Researcher: A phenylalanine ends the target chain, Replication factor A protein 3 from Jimgerdemannia flammicorona, and sits at the binding site.

The target sequence is: MIDLDAFSPTQIPMEATPRINSELRSQYCGQIVRIVSKVIRIDGKIATIEAPDSTQVQVTMADDSQWGTLYVELIARVESNLSLTELASTDFGDSFDMELANKVVLACQQYRDIF

The starting minibinder is: QESFKKVAEFFMEIARSSKGSENAIKILVDLLLDGIKPEKILKIIPFLKKFLRSSNKEDRENARFIIEEAYKQYEESKNSDSYSSYRYYFKPKQ

How does the binder meet that residue?

Modeller: Its Val7, Leu32 and Ile36 gather around the target's Phe115, while its second helix also covers the target's Phe92 and Phe96. All structures and binding effects here are computed, not measured.

Researcher: What does I27E do in that second helix?

Modeller: Predicted affinity falls. The binder's Ile27 lies against the target's Phe92 and Phe96, but glutamate keeps only Phe96. A carboxylate probably suits this aromatic surface poorly.

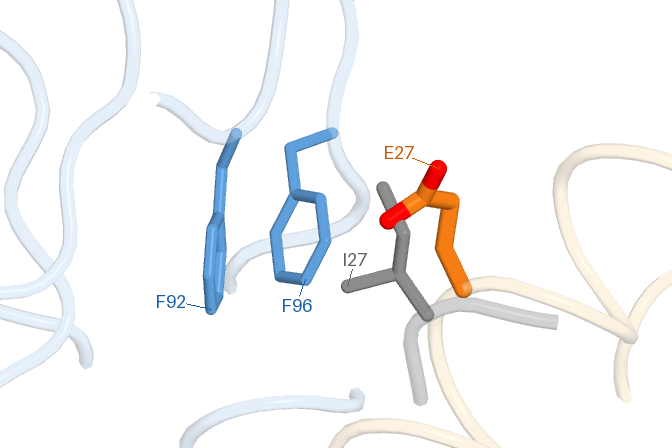
I27E beside the target's Phe92 and Phe96, with the old side chain gray, the new one orange and target residues blue. Dashes in these pictures mark polar contacts in a single prediction; some don't hold up in repeat predictions, and the text doesn't count them.

Researcher: And V7A/F10L/F90E?

Modeller: The mutant scores below the starting design. In the first helix, Ala7 gives up the target's Tyr111 and Ile114, and Leu10 trades Lys103 and Val104 for Phe115. The binder's loop residue 90 leaves the target's Ile12, and the pose shifts. Lost nonpolar contact is a plausible cause, though no edit is isolated.

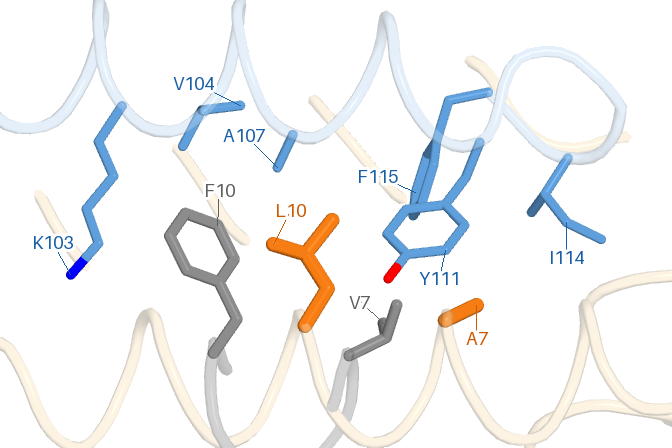
F10L and V7A with the target's Lys103, Val104, Ala107, Tyr111, Ile114 and Phe115.

Researcher: What about K40R/F90I?

Modeller: Predicted binding is essentially unchanged. Arg40, in the binder's third helix, keeps lysine's hydrogen bond to the target's Asp113 backbone and adds contact with Ile114. Isoleucine replaces phenylalanine against the target's Ile12. Both preserve the old chemistry, but neither is kept.

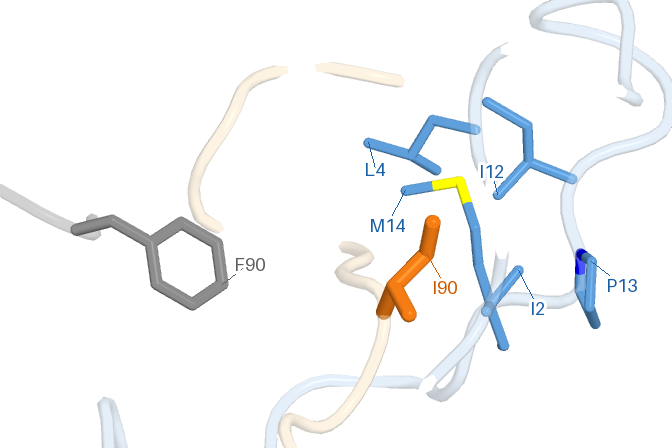
F90I near the target's Ile12, Pro13 and Met14, with the old binder overlaid on the new pose.

Researcher: How does S3Y/L28I/R87F fare?

Modeller: It is predicted to be deleterious. Tyr3 still meets the target's Tyr111, and Ile28 still meets Phe96 and Leu100. Replacing the binder's Arg87 removes a positive charge near the target's Arg34, but its backbone hydrogen bond to Thr17 goes too. The binder's Tyr88 also leaves the target's Met14, Glu15 and Ala16, so this loosening may be the cost.

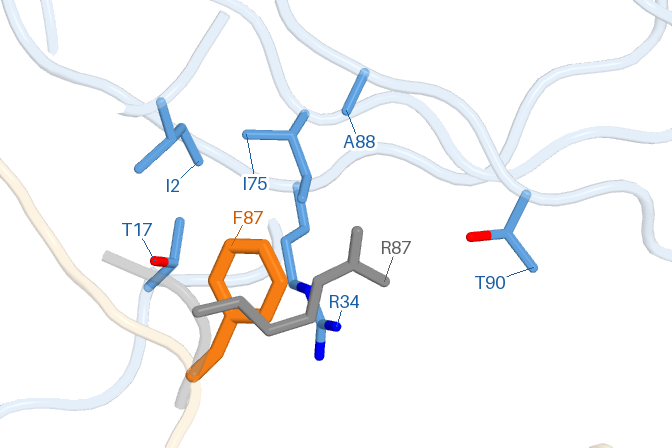
R87F near the target's Thr17, Arg34 and Ile75.

Researcher: And K37I/S82V/Y88I?

Modeller: Predicted binding is reduced. The binder's loop residue 37 loses its backbone hydrogen bond with the target's Ile114, and Ile88 keeps Met14 but not Glu15 or Ala16. The binder's position 82 has no steady contact either way. The effects cannot be separated.

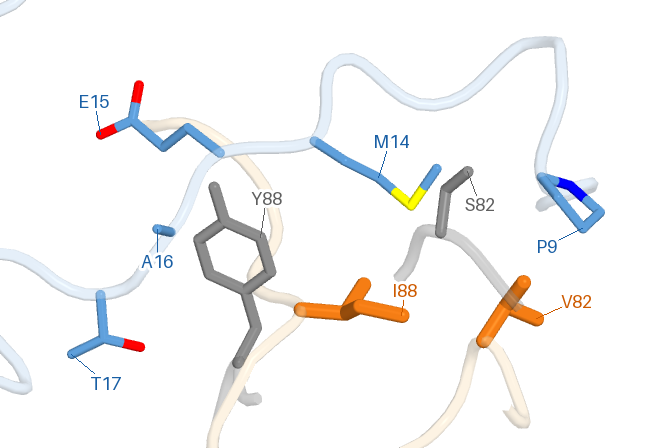
Y88I and S82V with the target's Met14, Glu15, Ala16 and Thr17.

Researcher: Does Y83F change anything?

Modeller: It is predicted to be neutral. Tyr83, in the binder's fifth helix, has no steady partner, and phenylalanine only grazes the target's Met14. The starting design remains the current lead.

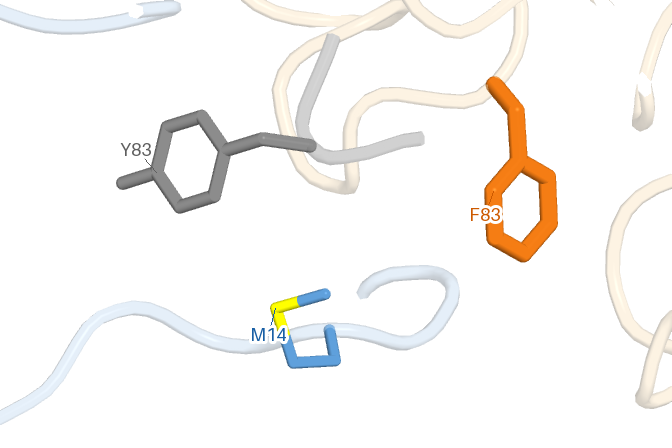
Y83F near the target's Met14, with the old binder overlaid on the new pose.

Researcher: What happens with F10Q/I36E?

Modeller: Predicted affinity falls sharply. The binder's Phe10 spans the target's Lys103, Val104 and Ala107, while glutamine retains only Ala107. Glu36 largely withdraws from the target's Ile114 and Phe115, and the pose moves. Both edits put polar groups on nonpolar surface, which likely explains their joint cost.

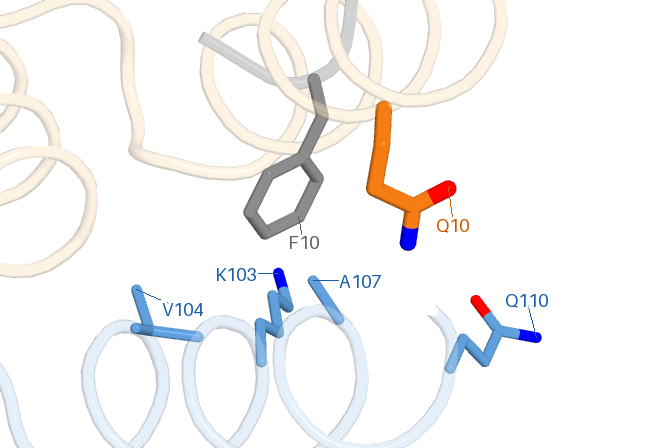
F10Q with the target's Lys103, Val104, Ala107 and Gln110.

Researcher: And E13R, in the first helix?

Modeller: It is predicted to destabilize the complex. The binder's Glu13 forms a salt bridge with the target's Lys103, whereas arginine finds no steady partner. That lysine appears to favor an opposite charge.

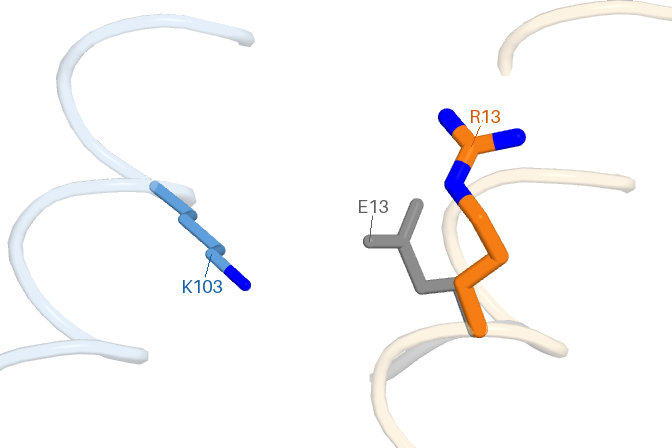
E13R beside the target's Lys103.

Researcher: What comes of F4Y/G35K?

Modeller: Predicted affinity rises, making this the current lead. Tyr4 keeps phenylalanine's contact with the target's Ile114. Where Gly35 only skims the surface at the end of the binder's second helix, lysine rests on the target's Phe115, plausibly filling space with its hydrocarbon stem. The pose shifts, and the binder's Ser3 gains a hydrogen bond to the target's Asp113 while other polar contacts go, so credit is uncertain.

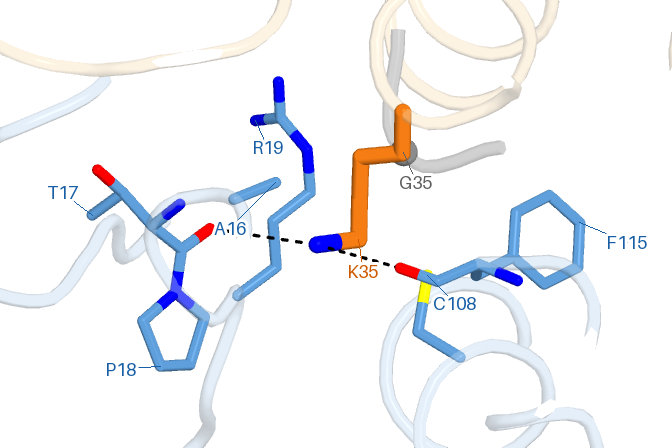
G35K among the target's Thr17, Arg19, Cys108 and Phe115.

Researcher: On that background, what about I27V/S82K/Y89W?

Modeller: This mutant scores below the current lead. Val27 still touches the target's Phe92 and Phe96, Trp89 retains Ile32, Ile75 and Leu87, and Lys82 merely brushes Met14. The contacts do not explain the drop.

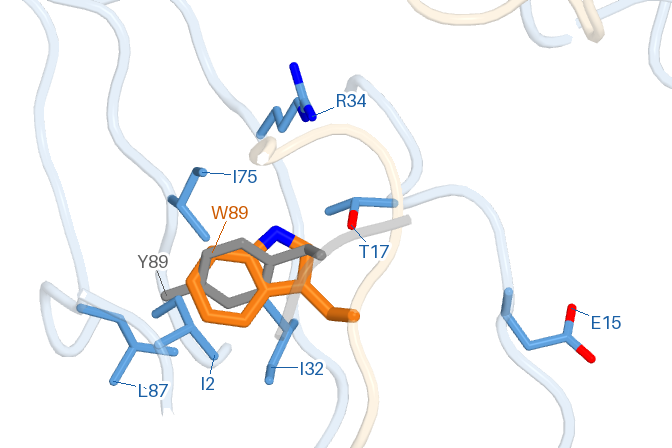
Y89W with the target's Ile32, Ile75 and Leu87.

Researcher: And I27L/R87L/P92I?

Modeller: Predicted binding is reduced. Leu27 keeps the target's Phe92 and Phe96, and the binder's position 87 stays marginal. Replacing the binder's Pro92 loses the target's Leu87, and in the shifted pose the binder's Tyr89 leaves Ile32 and Ile75. A loosened binder tail may be responsible.

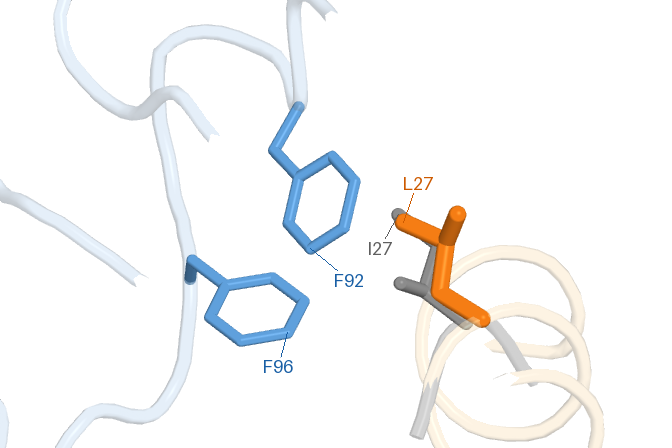
I27L beside the target's Phe92 and Phe96.

Researcher: What does A24T do?

Modeller: It is predicted to be beneficial and joins the current lead. Ala24, in the binder's second helix, hardly reaches the target's Phe96, whereas threonine contacts both Phe96 and Asp97. The larger side chain probably closes a gap, although the pose also shifts.

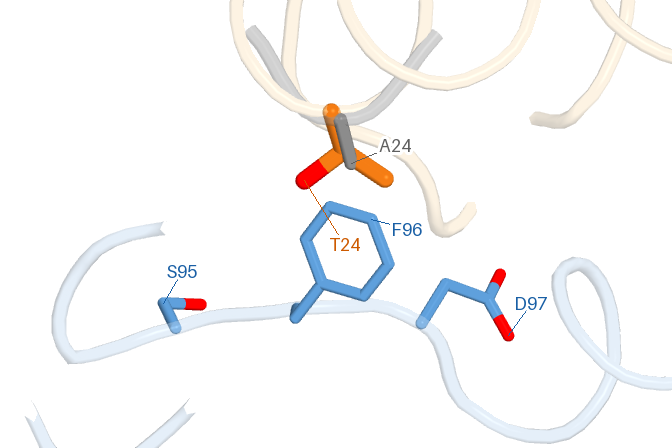
A24T with the target's Ser95, Phe96 and Asp97.

Researcher: How about I14V/L31P/L32F?

Modeller: The mutant scores far below the current lead and cannot be placed reliably on the target. Before the edits, the binder's Ile14 touches the target's Leu100, Leu31 meets Arg19 and Phe92, and Leu32 meets Val104 and Phe115. Proline could distort the second helix and upset its backbone hydrogen bond to Arg19, but the other edits may contribute.

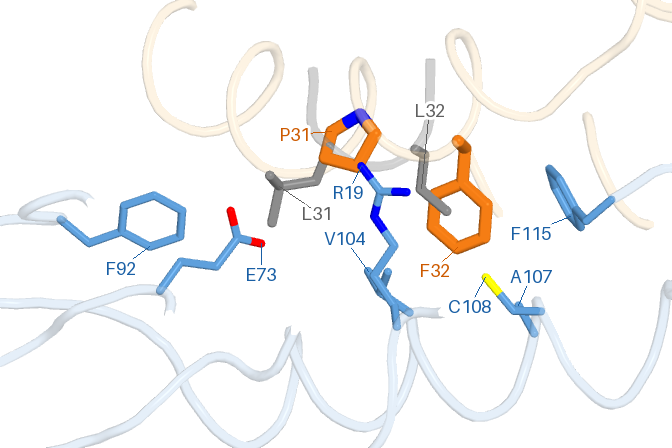
L32F and L31P with the target's Arg19, Phe92, Val104 and Phe115.

Researcher: And Y83M?

Modeller: Predicted affinity holds about level, and the edit is not kept. The pose moves, but neither side chain engages the target steadily, consistent with a peripheral position.

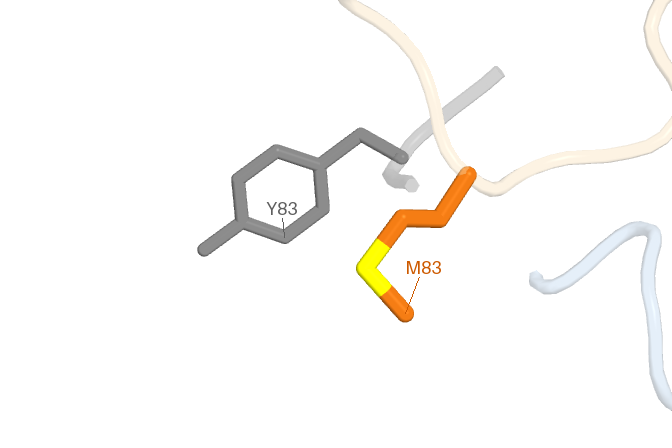
Y83M, with the old binder overlaid on the new pose and no target residue close enough to draw.

Researcher: What about G20L/N23R/N56D?

Modeller: The combination is predicted to stabilize the complex and becomes the current lead. The binder's Gly20 and Asn23, around the start of its second helix, scarcely touch the target. Leu20 now lies against the target's Asp97, and Arg23 hydrogen-bonds to the Phe92 backbone. The binder's position 56 stays out of contact. Longer reach plausibly helps, but the pose shifts and no edit is tested alone.

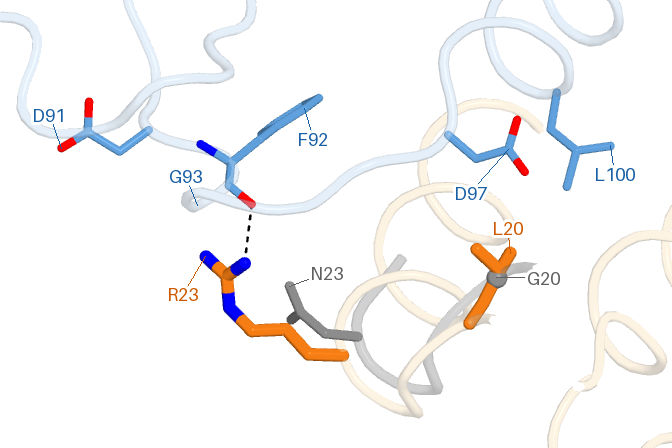
N23R and G20L with the target's Asp91, Phe92, Gly93 and Asp97.

Researcher: And S17N/L32M/I36M?

Modeller: Predicted binding is about the same, so the current lead stands. Met32 preserves contact with the target's Val104 and Phe115, and Met36 with Ile114 and Phe115. The binder's loop residue 17 stays at the fringe near the target's Leu100. Flexible nonpolar replacements seem tolerated here.

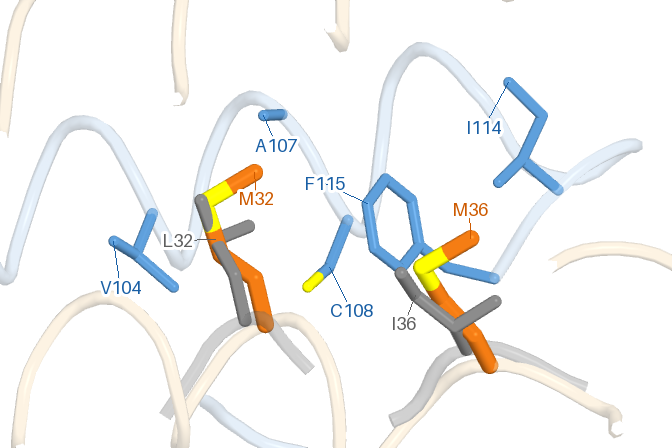
L32M and I36M with the target's Val104, Cys108, Ile114 and Phe115.

Researcher: Which design is best overall?

Modeller: The one carrying F4Y/G20L/N23R/A24T/G35K/N56D. It scores far above the start, with a confidently predicted interface.

Its sequence is: QESYKKVAEFFMEIARSSKLSERTIKILVDLLLDKIKPEKILKIIPFLKKFLRSSDKEDRENARFIIEEAYKQYEESKNSDSYSSYRYYFKPKQ

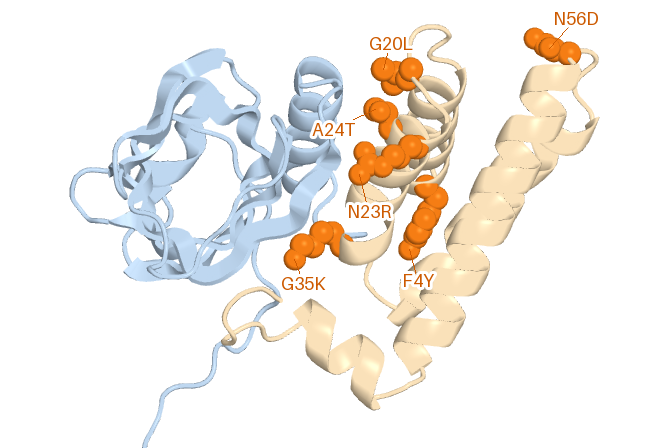
The final complex, with the target pale blue, the binder pale orange and side chains that differ from the start as orange spheres.

Researcher: What does this target want from a binder?

Modeller: The predictions favor nonpolar cover from binder positions 7, 10, 32 and 36 over the target's Val104, Ala107, Tyr111, Ile114 and Phe115. They also favor Ile27, Leu28 and Leu31 across the target's Phe92, Phe96 and Leu100, with threonine at 24 reaching Phe96.

Around these patches, they favor an acid at binder position 13 facing the target's Lys103, and the best design keeps Asp34 paired with the target's Arg19. The longer Leu20, Arg23 and Lys35 also appear useful, though each arrives with other edits. Binder position 83 offers little.

The predictions disfavor acid at 27 and a positive charge at 13. On evidence from combined edits, they also argue against polar residues at 10 and 36, proline in the second helix, and changes that pull the binder's tail off the target.